The starting design is a 70-residue minibinder of strands and helices, and it has no reliably predicted way of sitting on its target, a eukaryotic glycine cleavage system H protein.

Starting design: GSSKKHKVTLKFASPVRVRFPDGGDLYEPMPITYILDEEEFEEYKREVAESENEEKGQRKFLRKLLKRRR

Target sequence: MQCEDEITIGISSYAQENLGDVVYVSLPQVGDTVKEKDVIGEVESVKATSNVYSPVDGTVSAVNENLKDEPGLVNQSPEEKGWLIKVKCSEIPKGLMDEAAYKKFLE

A model of the two together, with the target as the first chain:
């Protein structure tokens, strides 16, 4: 029980490489309530699709409207301009990995 | 007729990135589902069968699939 803050959800630079050129992003609406593991969006590329699952319980506080016209921002700037969703959450789940653990997971 | 499409989900493919206001990043694994035609699926099966284990074959196949885009 910790977070009254707004978190930003995106995909990693590794994810955008594995997806390829993103051509469509589906996002929820601001104000939507989400639960951990809910499908909250979809990223579609020329060769693949991926559902975006919420990592937390919370309320959607913002969506990146720029992805409507420029979905390629997910590829070009995954960690800066290519963010997807902001969620106001009350609790951070314990199963998330830090960067070091994540890199080991990818090996 | 309609050709059969094959879906292959690779669990190692990529996670969602969670960025906190205090600057920390955390990650959660999220599978990617690839939609393959018959030729691609036969190659997928061959790569997996020829590899020491399923994940190694899947990774090799994925590298070939993604390189083809460029």

Every structure and every effect on binding described here is computed, not measured. Each design is compared with the parent sequence, meaning the best one so far.

Does P31G leave the binder's affinity intact?

Result: No, predicted affinity drops. Glycine in place of proline may loosen this binder loop, but neither version docks convincingly, so no contact explains the loss. The parent sequence stays.

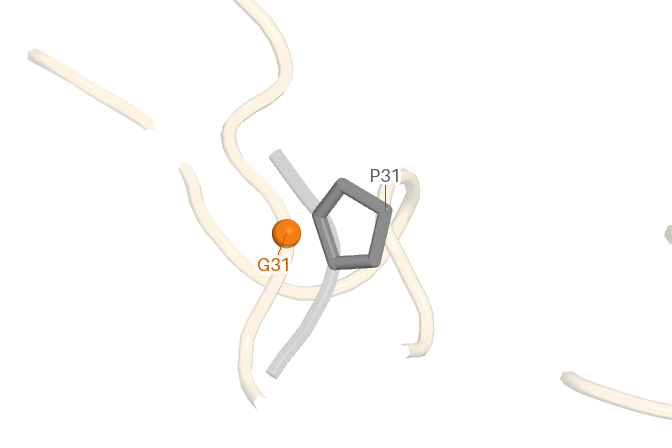
P31G, with no target residue near enough to draw; close-ups show the old side chain in gray, the new one in orange and target residues in blue. In every panel, a dashed line is a polar contact in that particular model; only those that persist from model to model count as bonds in the text.

What happens to affinity for the target when I32L is introduced?

Result: Predicted affinity falls. The mutation keeps a hydrophobic side chain in the binder's fourth strand and only moves its branch point. With the placement uncertain both before and after, the cause is unclear. Isoleucine is retained.

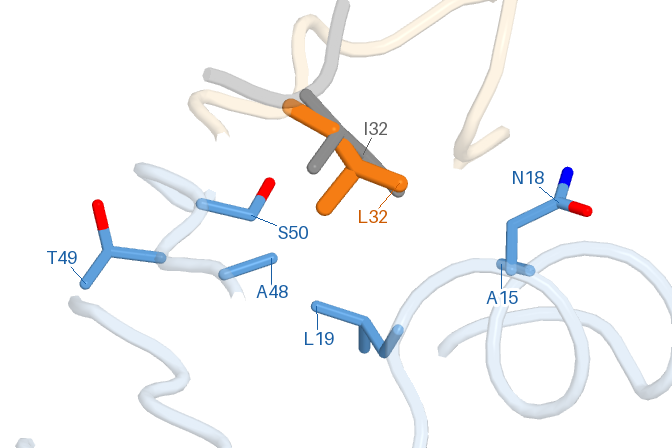
I32L beside target N18, L19, A48 and T49.

Might the S14G and E28M variant be expected to bind more poorly?

Result: No; it is predicted to bind better, and it becomes the parent sequence. The binder now takes a defined position. Its M28, in the third strand, lies against target Y53, P55 and L96, while its G14, in the second, only grazes target A15. A flexible, nonpolar methionine plausibly suits that hydrophobic patch better than a charged glutamate, though neither mutation is tested alone.

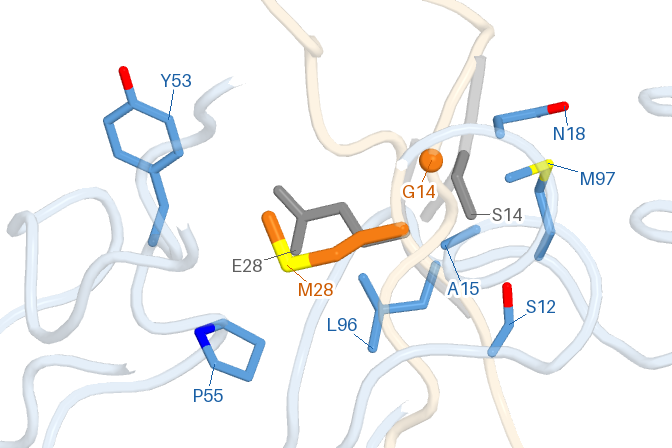
E28M and S14G with target S12, A15, Y53, P55 and L96.

Do V18S and P29D together leave affinity intact?

Result: No, modelled affinity drops, and the pair is discarded. Binder V18, in the second strand, rests against target I7, P55 and L96, whereas serine hardly reaches that surface. In the third strand, binder position 29 trades contact with target M97 for F105. Binder R17 and R19 also lose their salt bridges to target E79. Both mutations put polar groups against nonpolar side chains, so either could be responsible.

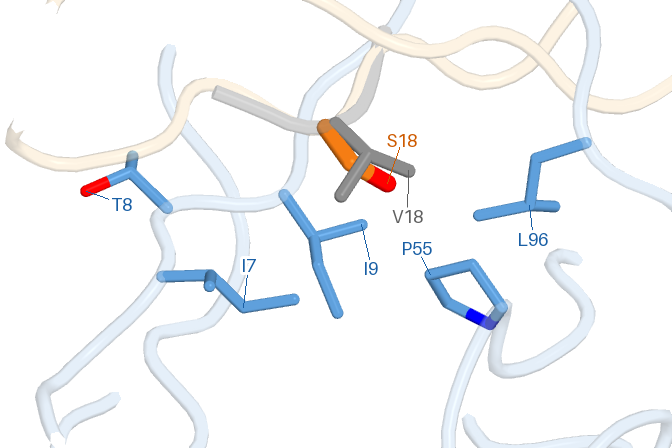
V18S with target I7, P55 and L96.

What happens to affinity when the binder takes on A13L and Y34R?

Result: Computed affinity falls sharply. In the parent sequence, which stays, the backbone of loop residue A13 hydrogen-bonds to target N18. Binder Y34, in the fourth strand, bonds to the backbone of that same asparagine and leans on target A48. The variant has no dependable placement. Leucine may crowd the loop, or arginine may be a poor substitute for the aromatic ring; the effects cannot be separated.

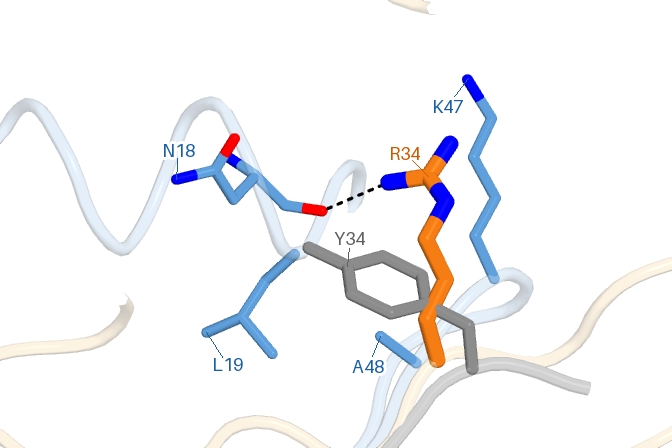
Y34R near target N18, L19, K47 and A48.

Might the V16P variant bind the target more poorly?

Result: Yes, much poorer binding is expected, and valine is kept. Binder V16 only brushes target I9, G10 and V52, yet with proline the complex loses its defined arrangement. The likely cause is the backbone: proline lacks an amide hydrogen and could distort the second strand just where neighbouring binder R17 pairs with target G10.

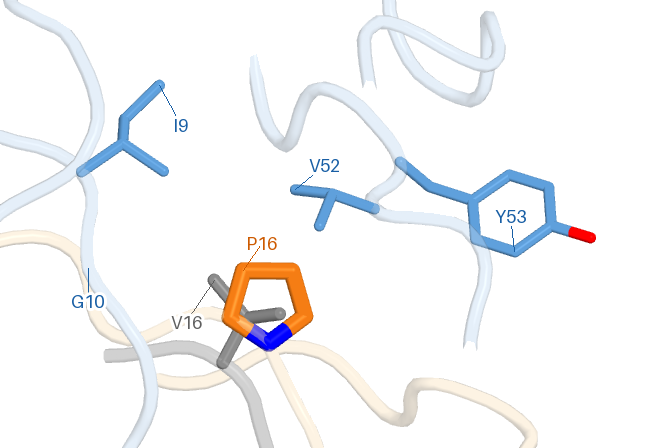
V16P with target I9, G10, V52 and Y53.

Does L66S preserve the binder's affinity?

Result: No, predicted affinity declines. Binder L66, in the second helix, sits against target N18. Serine hydrogen-bonds to that residue instead, while other contacts disappear, including the salt bridge from binder R17 to target E79. The new bond apparently does not repay the packing of a longer side chain, and the mutation is dropped.

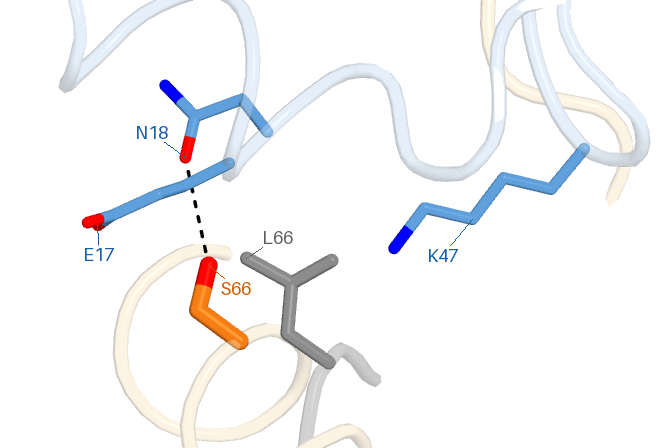
L66S beside target E17, N18 and K47.

How does affinity respond when A13M and R17V are introduced?

Result: It falls in the prediction, so neither is kept. Binder M13 touches target N18 but lacks alanine's backbone hydrogen bond to it. In the second strand, binder V17 still pairs with target G10 and contacts S12, but gives up arginine's hydrogen bond to the target P78 backbone and its salt bridge with E79. Lost polar contacts at either position could account for the decline.

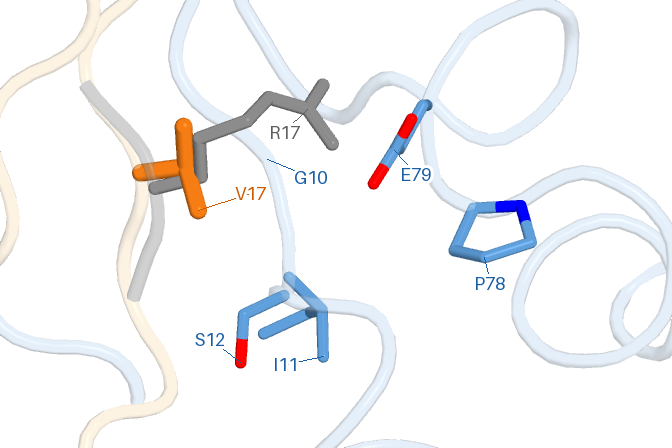
R17V with target G10, S12, P78 and E79.

Might the D22R and I32Q variant be expected to bind less well?

Result: Yes, far weaker binding is predicted, and the parent sequence stands. Binder D22 is a loop residue with no consistent target contact, while binder I32 nestles against target N18 and L19. The variant no longer docks reliably. A polar glutamine against that leucine is a reasonable suspect, but the charge reversal in the loop may also matter.

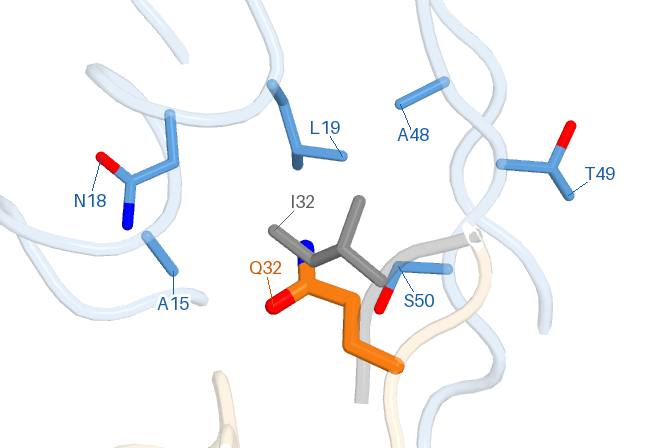
I32Q among target A15, N18, L19 and A48.

Does P29L leave affinity unchanged?

Result: No, predicted affinity actually increases, and P29L joins the parent sequence. Where the binder's proline touches target M97, leucine reaches both M97 and F105. Binder M30 and P31 also gain contact with target Y53, although a few contacts elsewhere lapse. A larger hydrophobic side chain seems to suit this methionine and aromatic ring. Aspartate also reaches target F105 in the earlier double mutant, which suggests that reach alone is not enough.

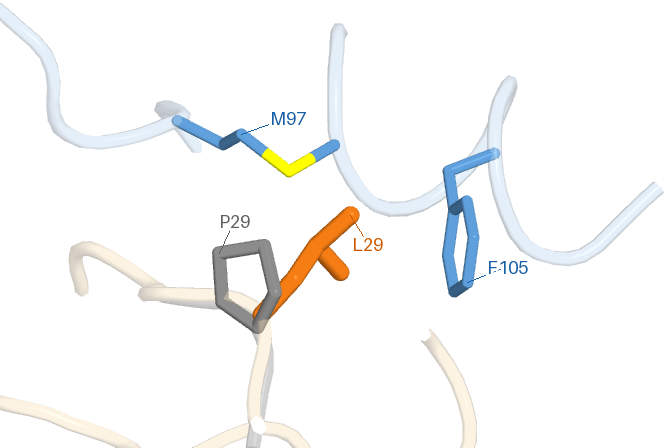
P29L with target M97 and F105.

What happens to affinity when P15A is introduced?

Result: Predicted affinity rises greatly, and the mutation is carried forward. In the binder's second strand, alanine keeps the backbone pairing with target S12 and the contact with Y102, but sheds proline's contacts with target Y14 and A15 and a further hydrogen bond to S12. Binder V16 now meets target P55, and binder M30 shifts from target V52 and Y53 to I11 and S50. The local contacts do not explain so large a gain; removing proline may let the strand settle better against the target.

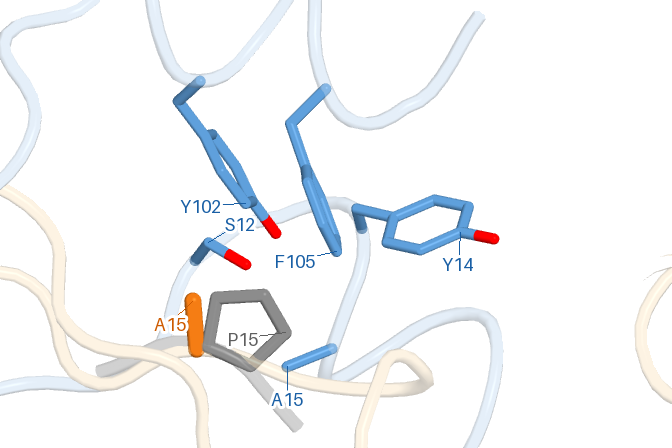
P15A with target S12, Y14, A15 and Y102.

Might the R17L and R19I variant bind more poorly?

Result: Yes, a steep loss of affinity is expected, so both arginines stay. The new second-strand residues keep their backbone pairing with target G10 and T8 and make close side-chain contacts. However, the hydrogen bonds to the backbone of target P78 and E79 vanish, along with the salt bridge from binder R19 to E79. Nonpolar contact appears to be a poor replacement beside this acidic loop, though each mutation's share is unknown.

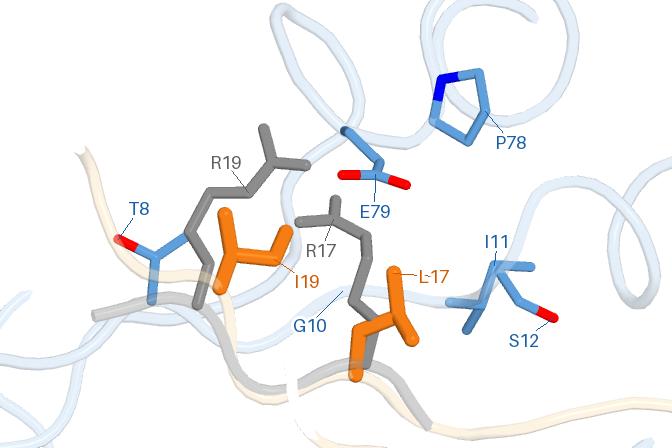
R17L and R19I with target T8, G10, P78 and E79.

Does D25V leave the binder's affinity intact?

Result: Yes, computed affinity is about the same, and the parent sequence is unchanged. Binder D25, in the third strand, lies near the similarly charged target E99. Valine removes that repulsion but only skims target M97, D98 and E99. Elsewhere, the salt bridge to target E79 passes from binder R19 to R17, and binder Y27 gains a hydrogen bond while others are lost. These changes may cancel out.

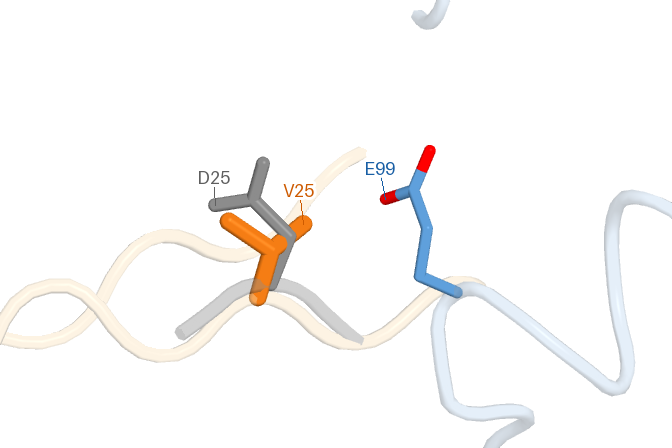
D25V beside target E99.

What becomes of affinity with V18I in the binder?

Result: It holds steady in the model. Isoleucine contacts target I7 and P55 just as valine does, so this hydrophobic site seems to accept an extra carbon without rewarding it. The parent sequence keeps valine.

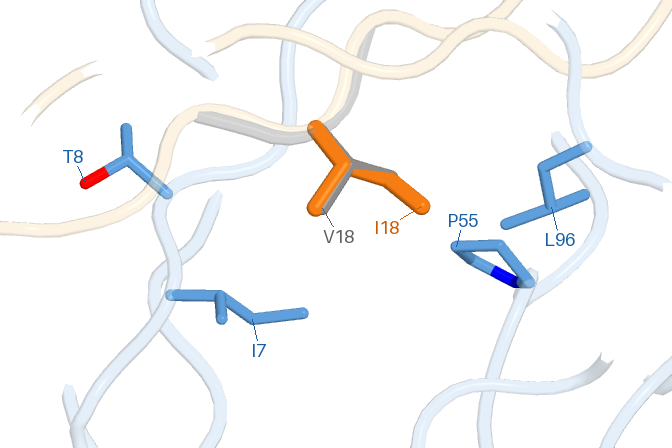
V18I with target I7, T8, P55 and L96.

Might D25V combined with R59M bind more poorly?

Result: Yes, poorer binding is expected, and the pair is set aside. Binder R59, in the second helix, hydrogen-bonds to the backbone of target F105 and L106. Methionine cannot donate those bonds and lies against target Y14 instead, while binder V25 again makes only glancing contact. Since D25V alone is about neutral, R59M probably causes the loss.

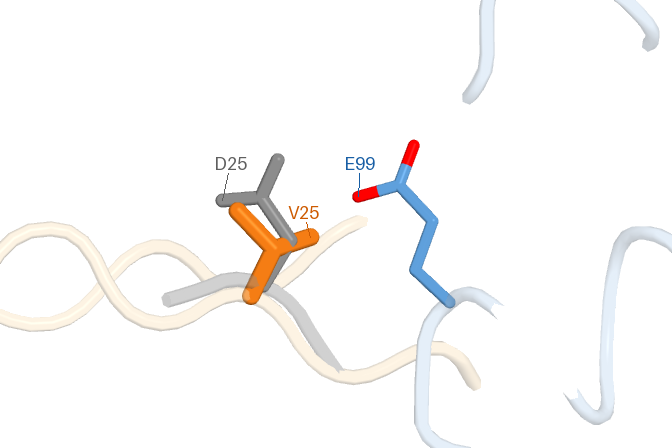
D25V in the double mutant, next to target E99.

Does affinity survive the S51A mutation?

Result: Yes, predicted affinity is essentially intact. Neither serine nor alanine at this binder loop position makes lasting contact with the target, so the hydroxyl probably adds little to the interface. The mutation is not adopted.

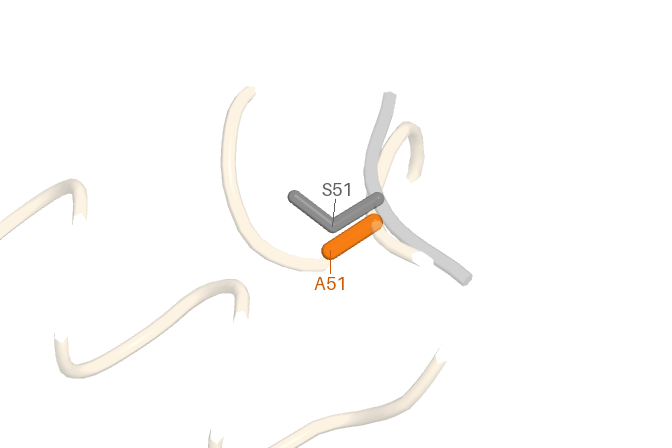
S51A, with no target residue close enough to be shown.

What happens to affinity when L66K is introduced?

Result: Modelled affinity holds steady, and leucine stays. The binder's lysine still lies against target N18, adding a hydrogen bond to it and a salt bridge with target E17. Its long carbon chain may preserve the packing that serine loses, while the new polar contacts perhaps only offset the cost of shedding water.

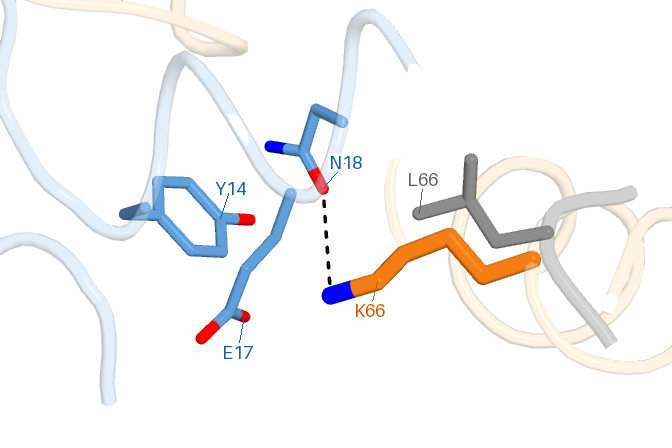
L66K with target Y14, E17 and N18.

The best design overall carries S14G, P15A, E28M and P29L. It has a confidently modelled interface and is predicted to bind far better than the starting design.

Final sequence: GSSKKHKVTLKFAGAVRVRFPDGGDLYMLMPITYILDEEEFEEYKREVAESENEEKGQRKFLRKLLKRRR

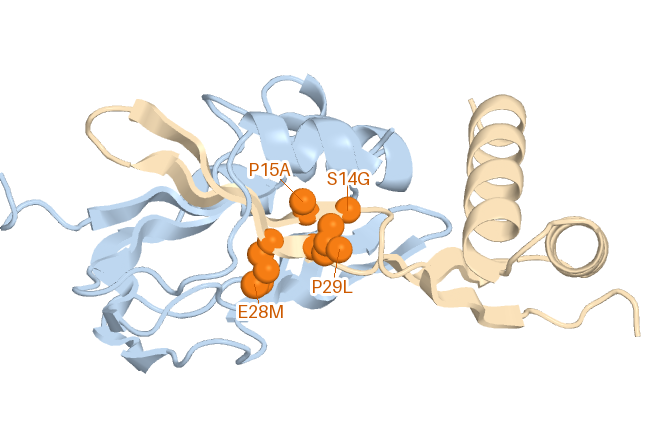
The whole final complex, with the target in pale blue, the binder in pale orange and the side chains that differ from the start as orange spheres.

What does this target want from a binder?

The predictions favor strands that pair with the target's backbone. Binder A15, R17 and R19 pair with target S12, G10 and T8; binder Y27 with target M97; and binder T33 and I35 with target T49 and K47. Proline is disfavored at binder strand positions 15, 16 and 29, and a small alanine serves well at 15.

Hydrophobic side chains are favored where the target is nonpolar: valine or isoleucine at binder position 18, against target I7 and P55, and leucine at 29, against target M97 and F105. Binder M28, over target Y53, P55 and L96, fits the same pattern, as do binder I32 and Y34 around target N18, though the evidence for these comes mostly from paired mutations. Binder position 66 does better with a long side chain, leucine or lysine, than with serine.

Arginine is favored at binder positions 17 and 19, facing target P78 and E79, and at 59, facing the backbone of target F105 and L106. Binder positions 25 and 51 tolerate the changes tried. Overall, the predictions argue against swapping those arginines for nonpolar residues, putting polar groups on the hydrophobic patches, or interrupting the pairing strands with proline.